Design review of a minibinder against a Bacteroidales DUF4468 protein

This site asked a binder to cover exposed aromatic rings while accommodating the carboxylates around them. The target, a DUF4468 domain-containing protein from Bacteroidales, presented a helix bearing both phenylalanines and acidic residues, beside an acidic strand. All structures and binding effects described here were computed, not measured.

Target sequence: MKKILLLIYMMFPVLVMAQGHKGEVDECAPMKNGKVCYSDDVEIENTSKLEIFNAINAWAKKSYGKDVFLSNVNSNKNKGTIFVSSKVELLLNDTDKTIIKYKMRITCFDNRYTIEASDIVYQYDPLNDKKYKTYKAEDVIANNGDSNTIALIKDPKLFCNATFFFVENLFADVFDAAQNAESE

Starting binder, 69 residues: SAHDFQKVVRALSDEAFQNPTEATERKIDDYIEFLEGEEEKANPKDAELIRRLIFLLKIAKEWLIEARQ

In silico complex, binder last:
Amino acid sequence: MKKILLLIYMMFPVLVMAQGHKGEVDECAPMKNGKVCYSDDVEIENTSKLEIFNAINAWAKKSYGKDVFLSNVNSNKNKGTIFVSSKVELLLNDTDKTIIKYKMRITCFDNRYTIEASDIVYQYDPLNDKKYKTYKAEDVIANNGDSNTIALIKDPKLFCNATFFFVENLFADVFDAAQNAESE
Amino acid sequence: SAHDFQKVVRALSDEAFQNPTEATERKIDDYIEFLEGEEEKANPKDAELIRRLIFLLKIAKEWLIEARQ
Repeated sequence: MKKILLLIYMMFPVLVMAQGHKGEVDECAPMKNGKVCYSDDVEIENTSKLEIFNAINAWAKKSYGKDVFLSNVNSNKNKGTIFVSSKVELLLNDTDKTIIKYKMRITCFDNRYTIEASDIVYQYDPLNDKKYKTYKAEDVIANNGDSNTIALIKDPKLFCNATFFFVENLFADVFDAAQNAESE
Repeated sequence: SAHDFQKVVRALSDEAFQNPTEATERKIDDYIEFLEGEEEKANPKDAELIRRLIFLLKIAKEWLIEARQ
């Protein structure tokens, strides 16, 4: 498991594409019922609901449960649900950052779990003067905000890309935890 | 499975942050091309995950290019 996957070094400068931007925008801010919602439905072979729940719950408690001002974990063993509320710093680029608040819900089943990250909010200082404003992700990365509300957001793409990257890596961490529930 | 691709993608994105070189960029480009081929062969669920992995690598590549200047 600690083996580094081999990479193909066969290179052509095949194409420095001036990117096709059409699919990237659609992929960046997935929507559910008018709200930004990242989701996945994941299979874990030969692993019971309880085994998946215990593994993910242990990971969540370790990852989030130590500082109640920054995050909170609420789990229900009987329902197989794990709910996370969290607030972290998110780098937008080399020089800019935002606070991201989000909620994550995990529901465990035999051989499967579902995961959602939603209720995403940015606390951002657009003028770098310590005056933070609150922005809903729907307004910034799904373009639902009026021009006055988001007038100081110069590059919503930075928020969208950084959020996507953050959430996909978070989902990968959950998968790794669930996979550790597999017995050999 | 498509989750095996996820592990490679994470390793490549980590390399992009640690060592933002032209060699790393070429590795990313090569793996994107590989994933595009796998996307075409995959069932709809696996293809959706592969598309997300491709987009993640494109983001990492943008950041790598900015970091080199």

The binder's first and third helices lay against the target's F164, F165 and F175 and the nearby acids D40, E168, D173 and D176. Each design was compared with its parent, the best design up to that point, beginning with the starting binder.

Design 1. If tested, H3Y was predicted to come out far behind the parent. In the binder's first helix, H3 had rested against target F175. With tyrosine there, the complex could not be modelled reliably, so no new contacts were available to explain the loss.

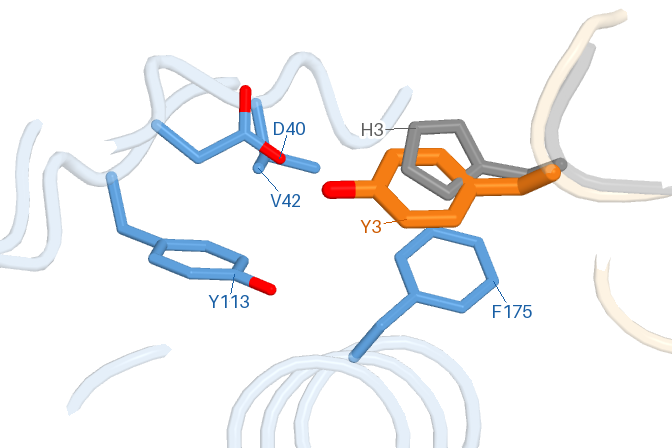
H3Y overlaid on the parent's pose near target D40, V42, Y113 and F175, with the old side chain gray, the new one orange and target residues blue. Dashes in these pictures mark polar contacts in a single prediction; only those that persist from model to model count as bonds in the text.

Design 2. The F55N variant showed much poorer predicted binding. F55, in the third helix, had covered target E24, E27, C28 and F164, whereas asparagine reached only F164. The binder shifted, and its H3 picked up target D40 and V42, but its R10 lost bonds to target N169 and D176. A small polar amide was probably a poor cover for this patch.

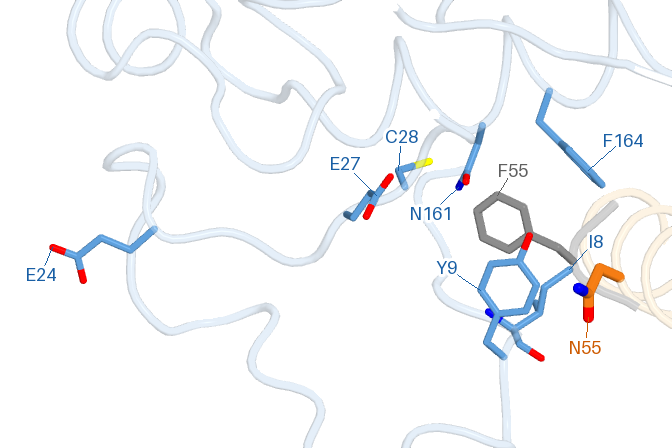
F55N with target I8, Y9, E24, E27, C28, N161 and F164.

Design 3. W63F left predicted binding about unchanged. The third-helix tryptophan had lain against target A162 and F165, while phenylalanine only grazed target L92. The pose moved, and binder K7 lost its hydrogen bond to target Q179. Neither that bond nor the indole appeared essential, and the parent was retained.

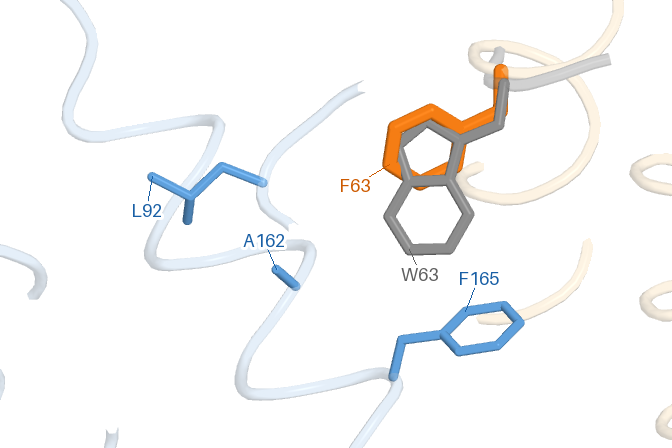
W63F with target L92, A162 and F165.

Design 4. For the D30G/K45D variant, the predicted strength of binding shrank sharply, and no dependable pose emerged. D30, in the second helix, had made no lasting target contact. K45, in the third, had hydrogen-bonded to the backbone of target D41 and formed a salt bridge with E43. Aspartate could have been repelled by that acidic strand, and glycine could have loosened the second helix, but the effects were not separated.

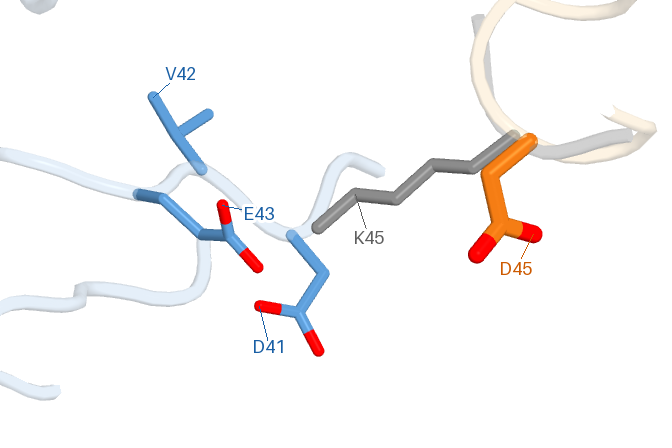
K45D overlaid on the parent's pose beside target D41, V42 and E43.

Design 5. For E48D, the model expected binding to rise. This third-helix residue made no steady contact with the target as either glutamate or aspartate. Shortening it kept the charge and came with a shift in pose, but the contacts did not explain the gain. E48D was carried forward in the new parent.

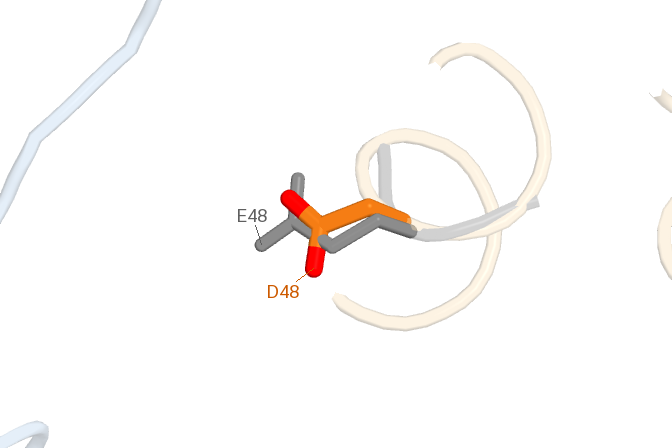
E48D, with no target residue close enough to be drawn.

Design 6. H3Y, now on the E48D parent, was expected to finish far behind it. Tyrosine kept histidine's contact with target F175 and added V42, while the binder shifted. The extra contact brought no net benefit, perhaps because the larger ring disturbed the seating of the first helix.

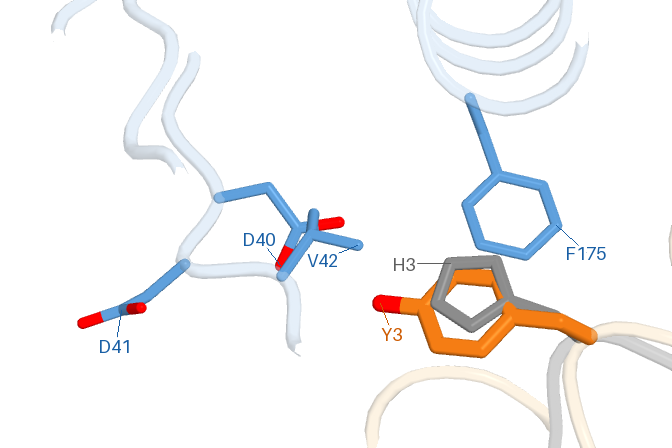
H3Y with target D40, D41, V42 and F175.

Design 7. The R10K variant showed far weaker binding in the prediction. From the first helix, R10 had hydrogen-bonded to target N169, lain against A172 and formed salt bridges with D173 and D176. The lysine variant could not be placed with confidence. Positive charge alone seemed insufficient, plausibly because arginine's broad guanidinium group can engage several partners at once.

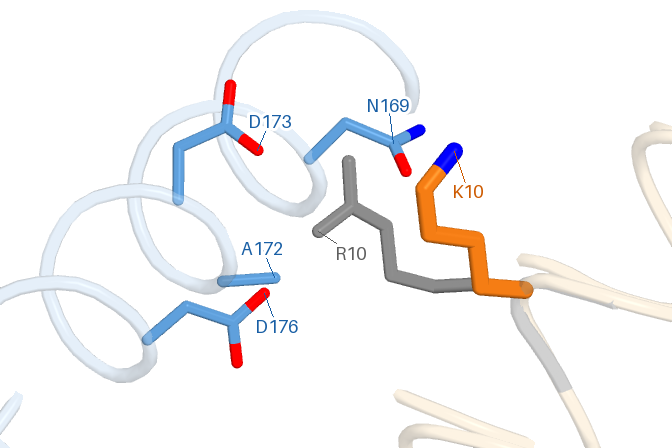
R10K overlaid on the parent's pose near target N169, A172, D173 and D176.

Design 8. R10Y greatly weakened predicted binding to the target and left the pose uncertain. Tyrosine offered a ring and a hydroxyl but no charge to pair with target D173 and D176. As with lysine, the likely cost was arginine's network of polar bonds.

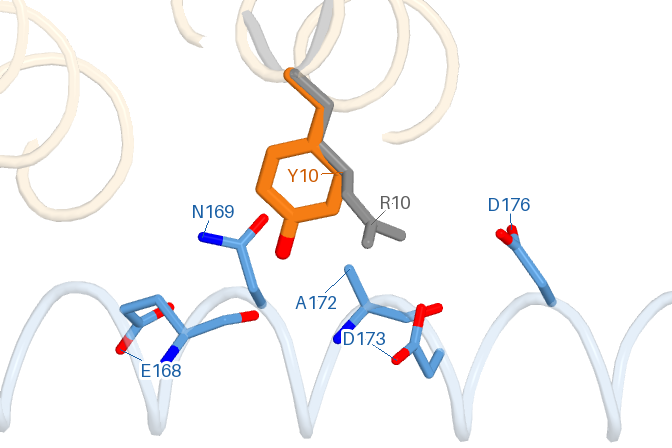
R10Y overlaid on the parent's pose near target E168, N169, A172, D173 and D176.

Design 9. For the F5Y variant, the computed strength of binding persisted. Neither ring at this first-helix position made steady contact with the target, which may explain why the added hydroxyl was tolerated. A salt bridge appeared between binder E62 and target K157 without a clear benefit, and the change was not kept.

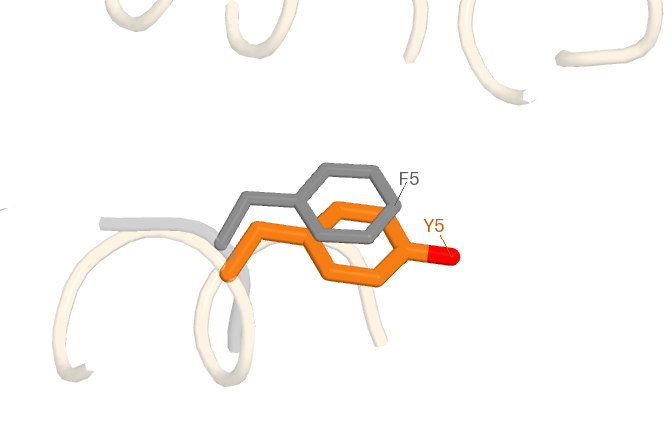
F5Y, with no target residue near enough to be shown.

Design 10. For Q6K, the model expected binding to fall steeply. Q6, in the first helix, had rested against target A172, and the lysine variant had no reliable pose. Despite the acids along that target helix, a neutral amide apparently suited the spot over alanine's methyl group better than a charged amine.

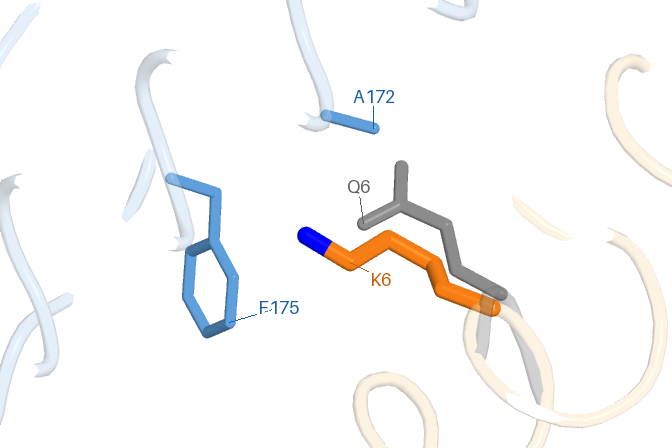
Q6K overlaid on the parent's pose beside target A172 and F175.

Design 11. If tested, K7R/R10V was expected to land well behind the parent. K7 had hydrogen-bonded to target Q179 in the starting binder, and R10 had tied the same helix to target N169, D173 and D176. The variant's binding position was unresolved. Valine could make none of R10's polar bonds, which fitted the other losses at that position, although K7R's own effect remained unknown.

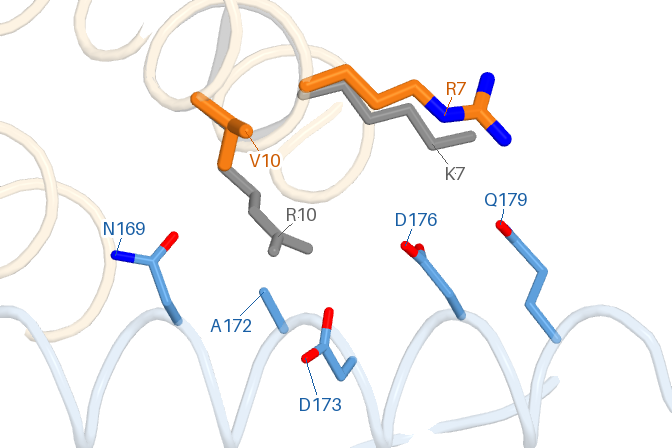
K7R/R10V overlaid on the parent's pose near target N169, A172, D173, D176 and Q179.

Design 12. The R52K variant showed much poorer modelled binding and gave no trustworthy pose. R52, in the third helix, had lain against target F164 while bridging D40 on the strand and E168 on the helix. Lysine kept the charge but probably lacked the reach and hydrogen-bonding geometry to hold both acids.

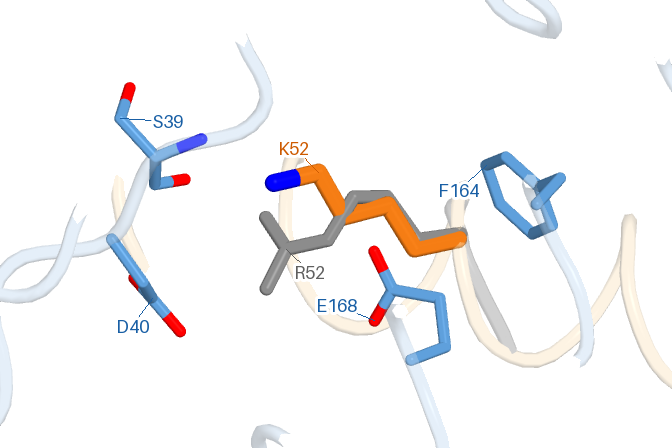
R52K overlaid on the parent's pose near target S39, D40, F164 and E168.

Design 13. H3M was predicted to weaken binding severely. It replaced the ring against target F175 with a flexible nonpolar chain, and the complex could not be modelled with confidence. Together with the tyrosine results, this suggested a preference for histidine's compact, polar ring over greater hydrophobicity.

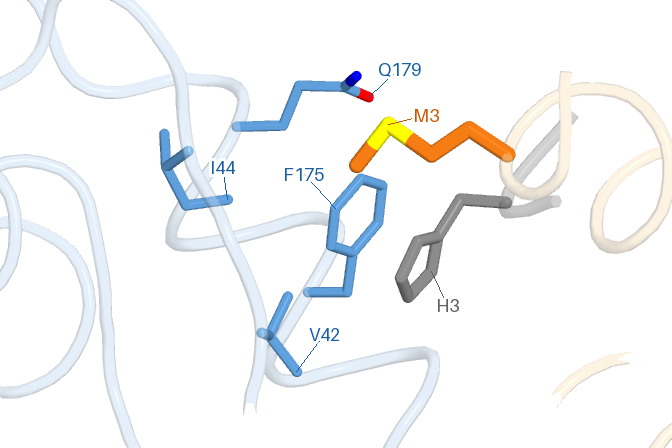
H3M overlaid on the parent's pose near target V42, I44, F175 and Q179.

Design 14. For the F55L/L56M variant, the predicted strength of binding grew. In the parent's third helix, F55 had touched target C28 and F164, and leucine kept these while adding E27. M56 retained L56's contacts with target F165 and E168 and also reached F164. As the pose shifted, binder F17 met target L6. Leucine, unlike asparagine, kept position 55 nonpolar, and flexible methionine may have fitted the target's rings more closely. Neither change could be credited alone, and both were carried forward.

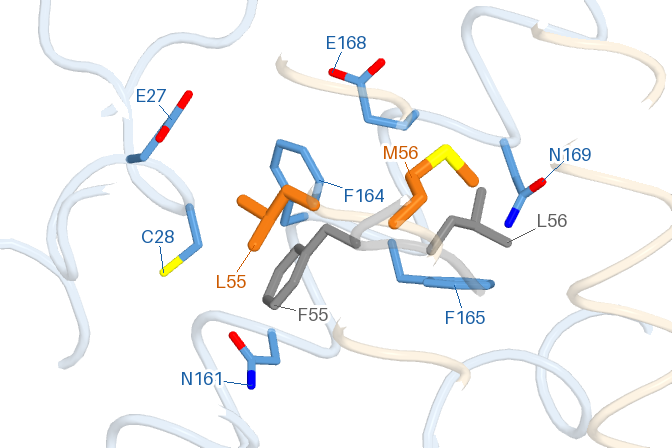
F55L/L56M with target E27, C28, N161, F164, F165, E168 and N169.

Design 15. For L64I, the model expected binding to hold. Neither isomer at this late third-helix position made sustained contact with the target. The pose moved, but the different branching appeared to matter little, and the parent stayed in place.

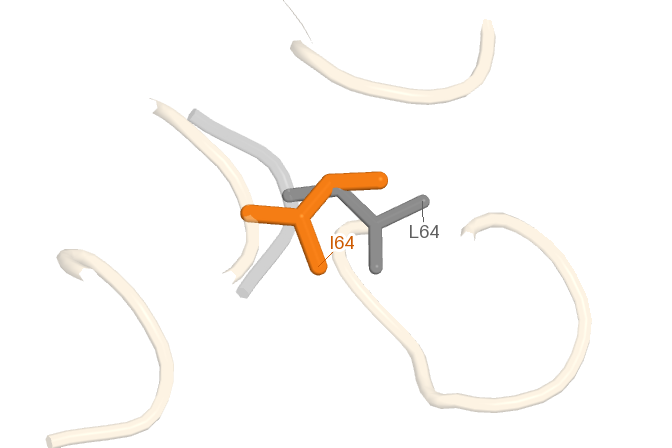
L64I, with no target residue within drawing range.

Design 16. M56F/W63A was predicted to come out behind the parent. F56 kept methionine's contacts with target F164, F165 and E168 and added N169. W63 had only brushed target I8, and alanine made no steady contact. The binder shifted, and its F17 lost target L6. A rigid ring at 56 or the missing bulk at 63 could have been responsible, and the pair was dropped.

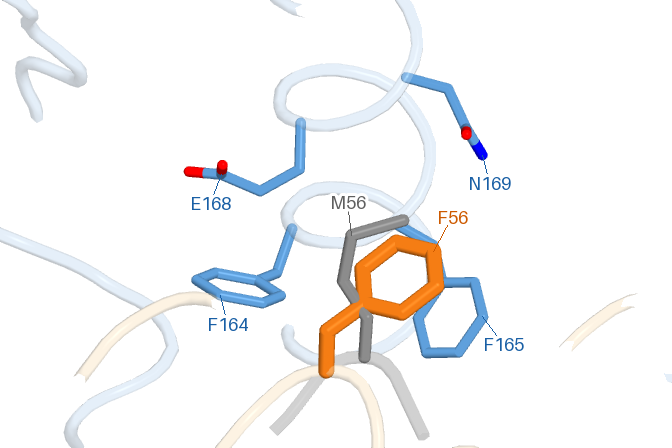
M56F with target F164, F165, E168 and N169.

The best design overall was design 14, carrying E48D/F55L/L56M. Its interface was modelled with confidence, and its predicted binding was far better than the starting binder's.

Final sequence: SAHDFQKVVRALSDEAFQNPTEATERKIDDYIEFLEGEEEKANPKDADLIRRLILMLKIAKEWLIEARQ

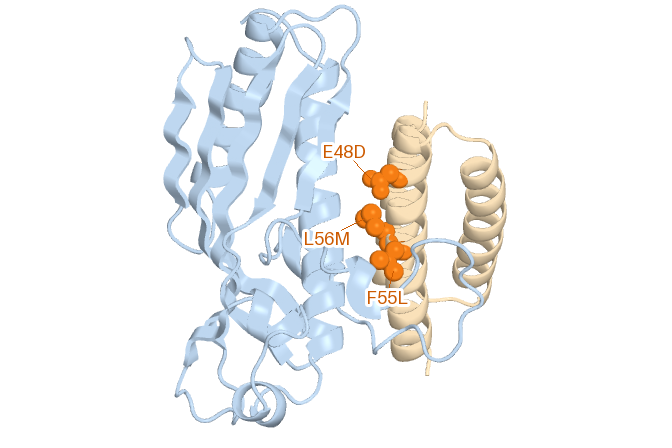
The whole final complex, with the target pale blue, the binder pale orange and the side chains that differ from the start as orange spheres.

The predictions favored a nonpolar center held between arginines. Binder L55, M56 and I59 covered target F164 and F165, with S13 also against F165 and F17 against target L5 and L6. Binder R10 engaged target N169, D173 and D176, while R52 joined target D40 and E168, and lysine could replace neither. Binder K45 and R51 added salt bridges to target D41 and E27, respectively. In the first helix, histidine was preferred at 3 against target F175, and glutamine at 6 against A172. Aspartate was favored at 48 for no evident reason, while conservative changes at 5, 63 and 64 made little difference. The predictions argued against replacing H3, R10 or R52, placing lysine at 6, or putting a small polar residue at 55. An acid at 45 and a ring at 56 also warranted caution, though each was tried only alongside another change.